User: The target is accessory gene regulator protein A from Lactobacillales.

Target sequence: MIYLLEDNLTQQKRIKQYIQHIHTFTSPTNLLSAVLKDKTPKIILLDLEIKGVIYAGLQTAQLIRKNDIISPIIIVTTHCELSWHTFQHHISALDFIDKSQPESVFAQQLNSAICTAAQVLERYDKKSPNLIAIRNGAHLVQFDLNHLSYFSSNKGTHYINVFTRNGVSKIRNTIKTIASSHENFIQIHASFCINRDFIKHYLKSEKIIELTDGTLLPVTRKFQHHLIQFKTPTIRA

Starting nanobody, numbered sequentially along the chain: QLQLVESGGGLVQAGGSMRLSCAASRNVINFPVGWHRQAPGKQRELVAKIEDDETDYADSVKGRFTISRDNTKNTVYLQMNSLKVEDTAVYYCAADLRGKKWGYWGQGTQVTVSS

In silico complex, binder last:
Amino acid sequence: MIYLLEDNLTQQKRIKQYIQHIHTFTSPTNLLSAVLKDKTPKIILLDLEIKGVIYAGLQTAQLIRKNDIISPIIIVTTHCELSWHTFQHHISALDFIDKSQPESVFAQQLNSAICTAAQVLERYDKKSPNLIAIRNGAHLVQFDLNHLSYFSSNKGTHYINVFTRNGVSKIRNTIKTIASSHENFIQIHASFCINRDFIKHYLKSEKIIELTDGTLLPVTRKFQHHLIQFKTPTIRA
Amino acid sequence: QLQLVESGGGLVQAGGSMRLSCAASRNVINFPVGWHRQAPGKQRELVAKIEDDETDYADSVKGRFTISRDNTKNTVYLQMNSLKVEDTAVYYCAADLRGKKWGYWGQGTQVTVSS
Repeated sequence: MIYLLEDNLTQQKRIKQYIQHIHTFTSPTNLLSAVLKDKTPKIILLDLEIKGVIYAGLQTAQLIRKNDIISPIIIVTTHCELSWHTFQHHISALDFIDKSQPESVFAQQLNSAICTAAQVLERYDKKSPNLIAIRNGAHLVQFDLNHLSYFSSNKGTHYINVFTRNGVSKIRNTIKTIASSHENFIQIHASFCINRDFIKHYLKSEKIIELTDGTLLPVTRKFQHHLIQFKTPTIRA
Repeated sequence: QLQLVESGGGLVQAGGSMRLSCAASRNVINFPVGWHRQAPGKQRELVAKIEDDETDYADSVKGRFTISRDNTKNTVYLQMNSLKVEDTAVYYCAADLRGKKWGYWGQGTQVTVSS
């Protein structure tokens, strides 16, 4: 998602020539509401002066940063002399683009800034932001929740298998304890607990779950009620 | 749908060895998988089963046949050693996804043991 705060409709149309599928706003309040509600990776373009208020865009950026330190902010303005204010207020703007430049220079800088912003978001996602600590007996072991698909018990032991994209680990724990340790974990069988984000299909009549990697798991009658909220399958890429 | 495809069958002399493969289109590591065989004029019989890394064998093949699986390839193997003429049959791979009966079958592979 790309968001633009710009009160001048001619400038909105100008920017739209270079950026398809952009969400435009003339009001700081309306932009803030949309940006804060959107939990997905996003790029935010701000003009500093809105309806004659020279610091309106800066205040908007400050409010965004109270809850979102990750999303790239690109300043697109005629007031590039205010760039030091973004440093003073810890805005961490990715770039400042002067709207008064020749059109070819403006377009080149805008496209370059958007490309850089997309690369920043891509790198951030690859740094595995979903690390969780799981108890292994007396120790804690870190797992990437984005790569952890399910747990299985080893009969007659105090160990369970942890199935990840990188392989299978053994930890000293129980299926029941694991199922209660995180909101993503759902017990479906005495011997199996799954990560809900890995569900591809729940075949209720056959009592089988298919995971996104093609793994099939049995569901027992005792645990079917844990799956009531999955009336519509969710698939995550 | 789950598909099972057997391979590795053929002609072998008595006393020889052969390895059968069963490729599955889905990962069935968490379900029982078994090798069955049907000799001419006889009923189909379970030869070897693997479930939760536990193996079980028919008395007629115990000590000569070994079932194993490679979960990275979704493949179950039957290693057959010290083959006898009596081992001549069509060999089928099957999976039990419902916990009661072998509901999924391959098309089979012929094994012929000559004297």

Reply: All structures and binding outcomes here are computed predictions, with no measurements behind them.

User: Is binding to the target diminished in the nanobody's Arg98→Pro variant?

Reply: No; it is predicted to be enhanced. In CDR3, Arg98 rests against the target's Glu206, whereas proline meets the target's Ile208 and Pro218. Its compact, nonpolar ring probably suits that hydrophobic patch. This variant becomes the parent, the design that further steps build on.

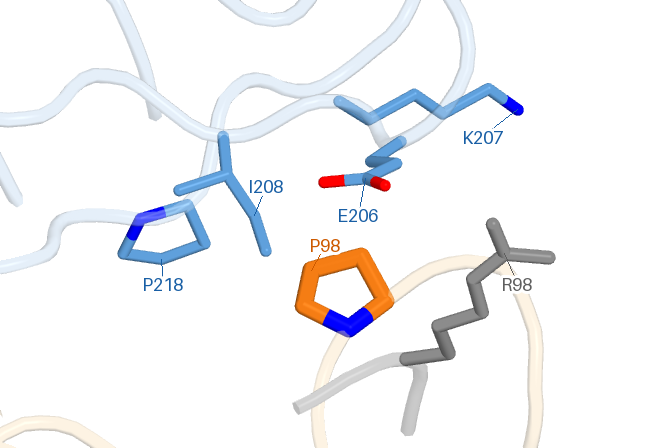
Arg98→Pro, with the old side chain gray, the new one orange, and target residues Glu206, Lys207, Ile208 and Pro218 blue. Dashes in these pictures mark polar contacts in a single prediction; the text goes by what most predictions agree on, which may be fewer bonds.

User: Would Asn30→His hurt the binder's grip on the target?

Reply: No, it is expected to improve it. Histidine keeps this CDR1 position's hydrogen bond to target Tyr150 and its contacts with Phe192 and Leu217. It also lies against Tyr150, suggesting that its ring fills this aromatic site more fully. His30 joins the parent.

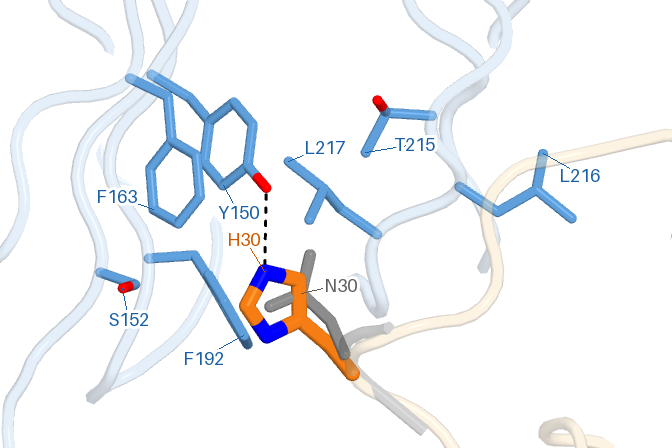
Asn30→His beside target Tyr150, Phe163, Phe192 and Leu217.

User: Does binding get worse or better with Ile29→Tyr/His30→Leu/Pro98→Asn?

Reply: Far worse, by prediction. In the parent, Ile29 grazes target Tyr150, His30 hydrogen-bonds to it, and Pro98 touches target Ile208. The variant cannot be placed reliably, so its contacts are unknown. Leucine cannot make histidine's hydrogen bond, but any of the replacements could contribute. The parent stays.

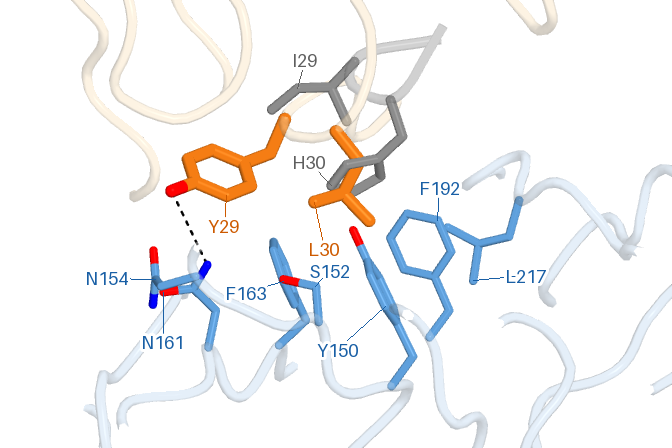
His30→Leu and Ile29→Tyr near target Tyr150, Phe163 and Phe192.

User: Should Arg26→Tyr/Lys100→Arg go into the affinity-maturation round?

Reply: Yes; the pair boosts predicted binding and is carried forward. In CDR1, Tyr26 gives up arginine's salt bridge to target Glu210 but still covers Glu210, Gly214 and Leu216. Position 100, in CDR3, has no stable contact before or after. A flat ring may suit that surface, though this step does not separate the two replacements.

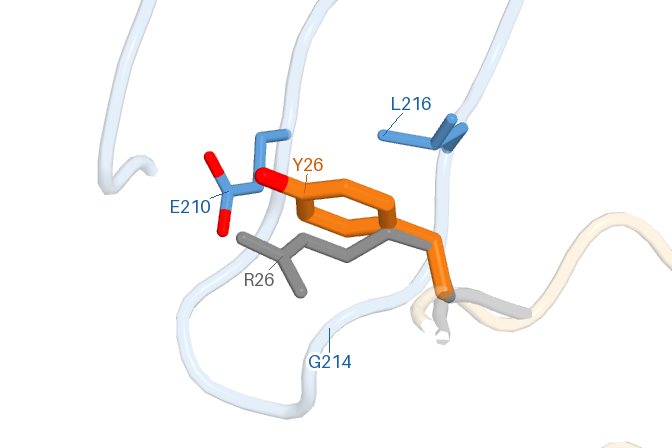
Arg26→Tyr beside target Glu210, Gly214 and Leu216.

User: Is binding diminished with Tyr26→Arg/Leu97→Phe/Pro98→Glu?

Reply: Yes, modelled binding is greatly diminished. Arg26 regains its salt bridge, and Phe97 in CDR3 reaches target Leu216 as well as Ile208. However, Glu98 brings a negative charge close to target Glu206, a plausible source of repulsion. The binder also shifts: its Phe31 gains target Ile208, while its Asn27 loses backbone hydrogen bonds to target Gly214 and Leu216. The parent is retained.

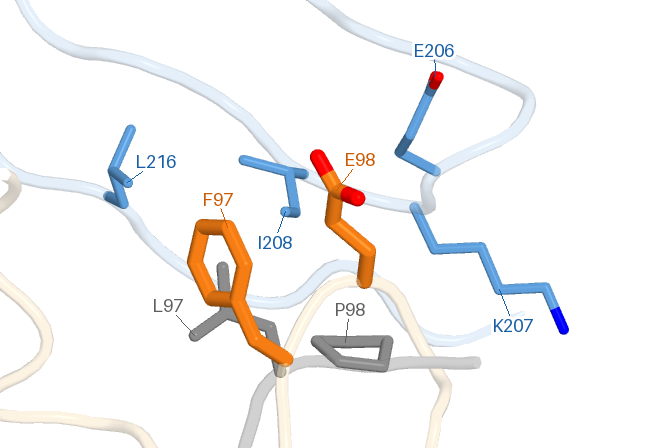
Pro98→Glu and Leu97→Phe near target Glu206, Ile208 and Leu216.

User: Would Tyr26→Leu/Asn27→Asp/Pro98→Asn hurt the grip?

Reply: Yes, it is predicted to weaken binding sharply. Leu26 and Asp27 preserve their predecessors' contacts. Asn98 leaves target Ile208, touches Pro218 and hydrogen-bonds to the target backbone at Lys207 and Val219. These contacts do not readily explain so large a loss. None of the replacements is kept.

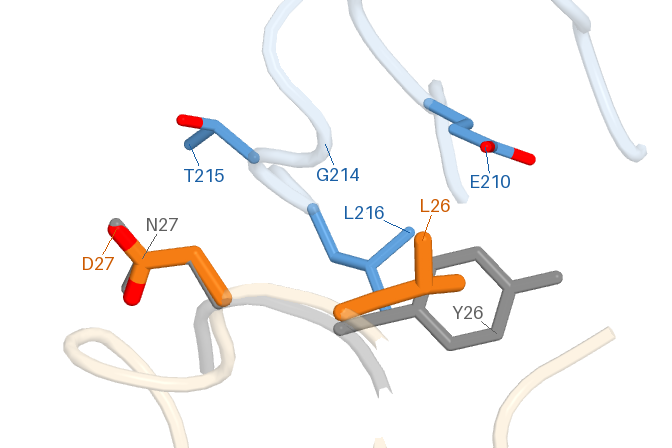
Tyr26→Leu and Asn27→Asp beside target Glu210, Gly214, Thr215 and Leu216.

User: Does binding get worse or better with Tyr26→Lys/Phe31→Met?

Reply: Worse, the predictions suggest. Lys26 forms a salt bridge with target Glu210 but loses Gly214. In CDR1, Phe31 lies across target Leu216, Leu217 and Pro218, whereas methionine touches Ile208 instead, and the binder's Pro98 moves off that residue. Losing the broad aromatic face may matter, although its effect is not isolated. The parent stands.

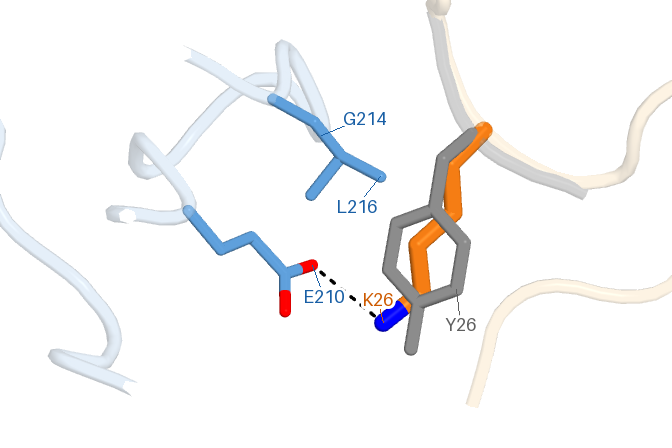
Tyr26→Lys beside target Glu210, Gly214 and Leu216.

User: Should Tyr26→Val/His30→Ile/Phe31→Met go into the maturation round?

Reply: No; it severely undermines computed binding. The parent's three rings cover target residues including Tyr150, Phe163, Phe192 and Leu216, and without them no dependable binding arrangement emerges. Hydrophobicity alone may be a poor substitute for their shapes and His30's hydrogen bond. The parent is unchanged.

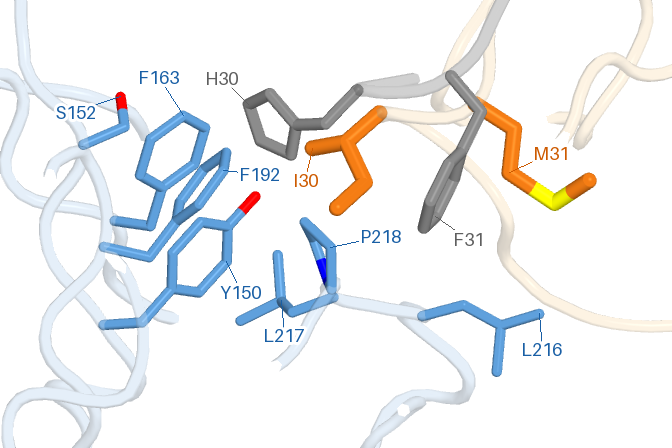
His30→Ile and Phe31→Met, overlaid on the parent's pose, near target Tyr150, Phe192, Leu217 and Pro218.

User: Is binding diminished in the Lys101→Gly variant?

Reply: No, predicted binding is about the same. Neither residue at this CDR3 position holds a steady contact with the target, which may explain the tolerance. The parent keeps Lys101.

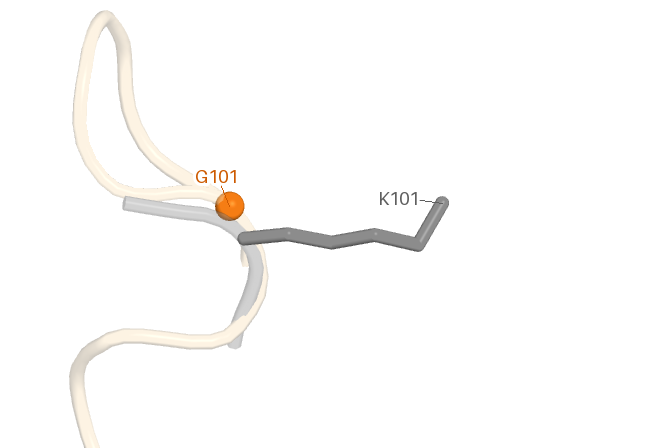
Lys101→Gly, with no target residue close enough to draw.

User: Would Tyr26→Arg/Pro32→Ile/Leu97→Phe hurt the grip?

Reply: No, it is expected to improve it, and this becomes the parent. Arg26 forms a salt bridge with target Glu210 and a hydrogen bond to Gly214's backbone. Where Leu97 touches only target Ile208, Phe97 also spans Leu216, Leu217 and Pro218. Position 32 makes no lasting contact either way.

The binder shifts, so its Asn27 loses its backbone bonds while its Arg100 gains hydrogen bonds to the target backbone at Glu206, Lys207 and Val219. Broader packing and these new bonds probably outweigh the loss, but no single replacement can take the credit. Arg26 and Phe97 also appear in the poorly faring Glu98 variant, so context seems to matter.

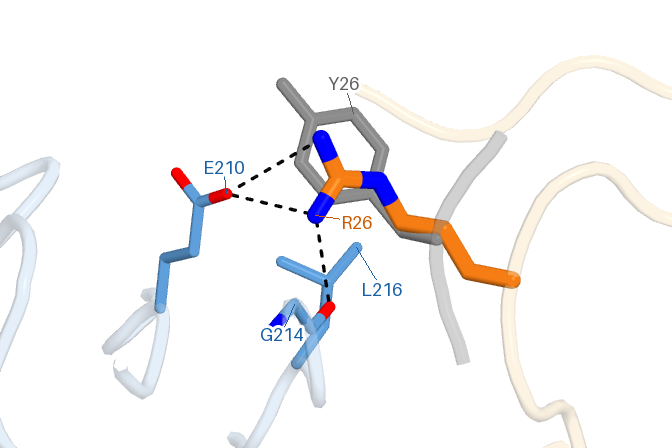
Tyr26→Arg beside target Glu210, Gly214 and Leu216.

User: Does binding get worse or better with Arg100→Glu?

Reply: Worse, as modelled. Arginine's hydrogen bonds to the target backbone disappear, and glutamate finds no steady partner. Arginine can donate hydrogen bonds to carbonyl oxygens and glutamate cannot, which likely explains the decline. Arg100 stays.

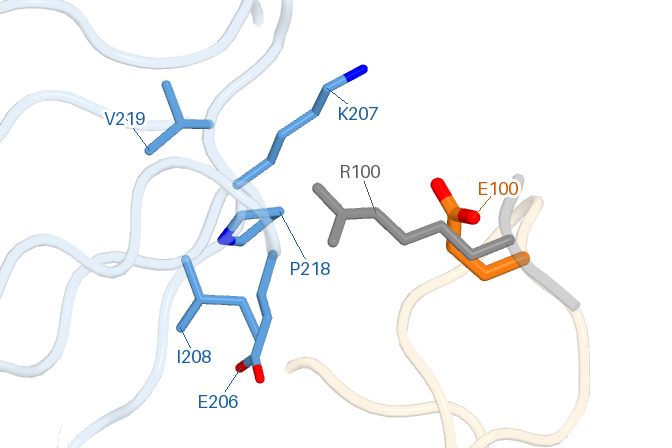
Arg100→Glu near target Glu206, Lys207 and Val219.

User: Should Gly103→Ser go into the maturation round?

Reply: Optional; predicted binding seems unaffected. This CDR3 position does not consistently touch the target as either glycine or serine. The parent keeps Gly103.

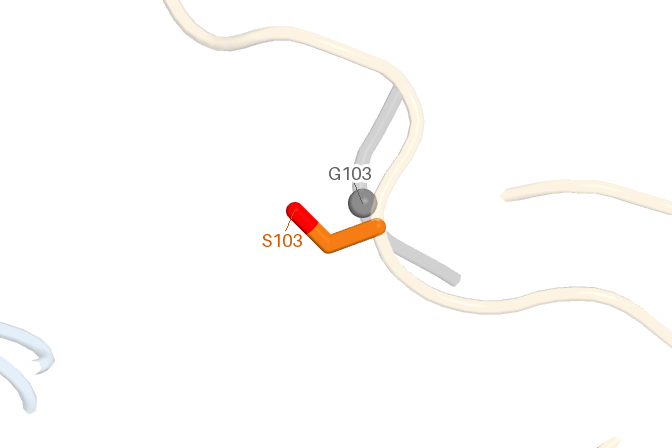
Gly103→Ser, with no target residue near enough to show.

User: Is binding diminished in the Arg26→Asn variant?

Reply: No, it is essentially undiminished in the predictions. Asparagine loses the salt bridge to target Glu210 but still bonds to Gly214's backbone and touches Leu216. Meanwhile, the binder's Tyr104 gains contact with target Ile208. The salt bridge thus appears dispensable, or its loss is offset. The parent retains Arg26.

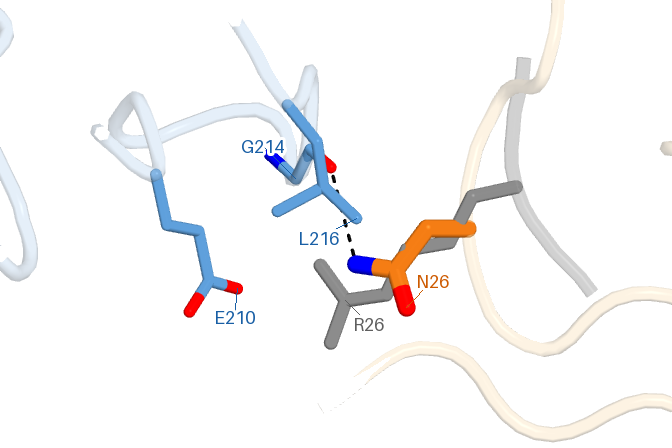
Arg26→Asn beside target Glu210, Gly214 and Leu216.

User: Would Arg26→His/His30→Val/Phe31→Met hurt the grip?

Reply: Yes, it is expected to weaken binding greatly. His26 makes a hydrogen bond to target Glu210 in place of the salt bridge. Val30 retains target Phe192 and Leu217 but loses Tyr150 and Phe163, and Met31 gives up phenylalanine's hold on target Leu216. This thinner CDR1 packing plausibly outweighs new hydrogen bonds from the binder's Asn27 and Tyr104. The parent stays.

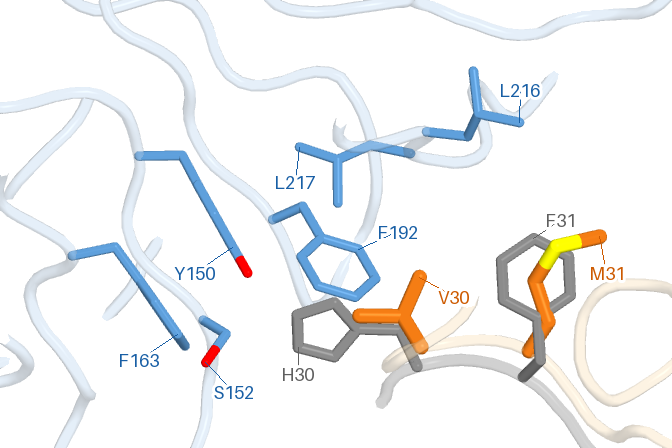
His30→Val and Phe31→Met near target Tyr150, Phe163, Phe192 and Leu216.

User: Does binding get worse or better with His30→Ser?

Reply: Far worse, by prediction. Histidine hydrogen-bonds to target Tyr150 and nestles among Tyr150, Phe163, Phe192 and Leu217, while the serine variant has no trustworthy placement. Serine can hydrogen-bond too, but is probably too small to fill the site. This lone replacement isolates the importance of His30, which is kept.

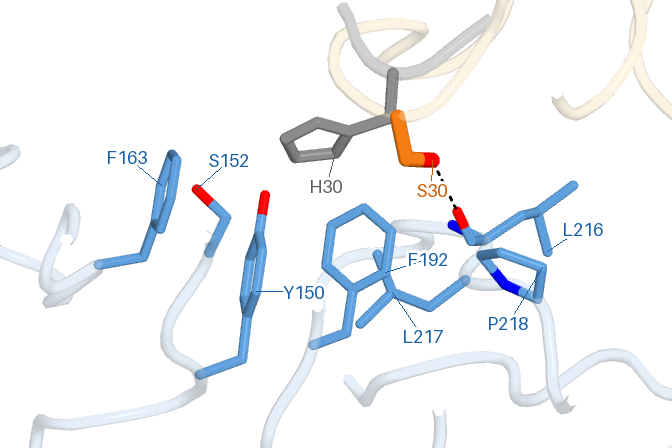
His30→Ser near target Tyr150, Phe163, Phe192 and Leu217.

User: Which design is best overall?

Reply: The current parent, which differs from the start by Asn30→His/Pro32→Ile/Leu97→Phe/Arg98→Pro/Lys100→Arg. It is predicted to bind far better than the starting nanobody, with moderate confidence in its interface.

Final sequence: QLQLVESGGGLVQAGGSMRLSCAASRNVIHFIVGWHRQAPGKQRELVAKIEDDETDYADSVKGRFTISRDNTKNTVYLQMNSLKVEDTAVYYCAADFPGRKWGYWGQGTQVTVSS

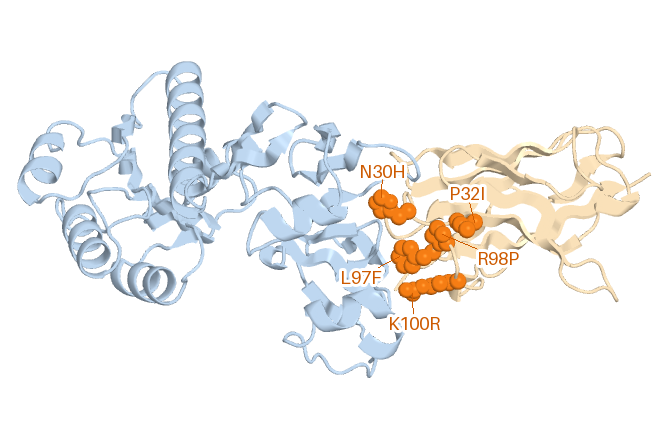
The final complex, with the target pale blue, the binder pale orange and side chains that differ from the start as orange spheres.

User: What does this target want from a binder?

Reply: The predictions favor rings on its hydrophobic surface, supported by hydrogen bonds. The clearest preferences are histidine at binder position 30, combining bulk with a bond to target Tyr150; proline over arginine at 98; and a long hydrogen-bond donor, arginine, at 100 to reach the target backbone.

Phenylalanines at binder positions 31 and 97 cover the patch around target Leu216, although their support comes only from combined replacements. Position 26 is more permissive, accepting arginine, tyrosine or asparagine in suitable contexts, and the replacements at 101 and 103 make little difference.

The predictions argue against a small side chain at 30 or glutamate at 100. Less conclusively, they disfavor aliphatic residues at 30, methionine at 31, and asparagine or glutamate at 98, where a negative charge faces the target's Glu206.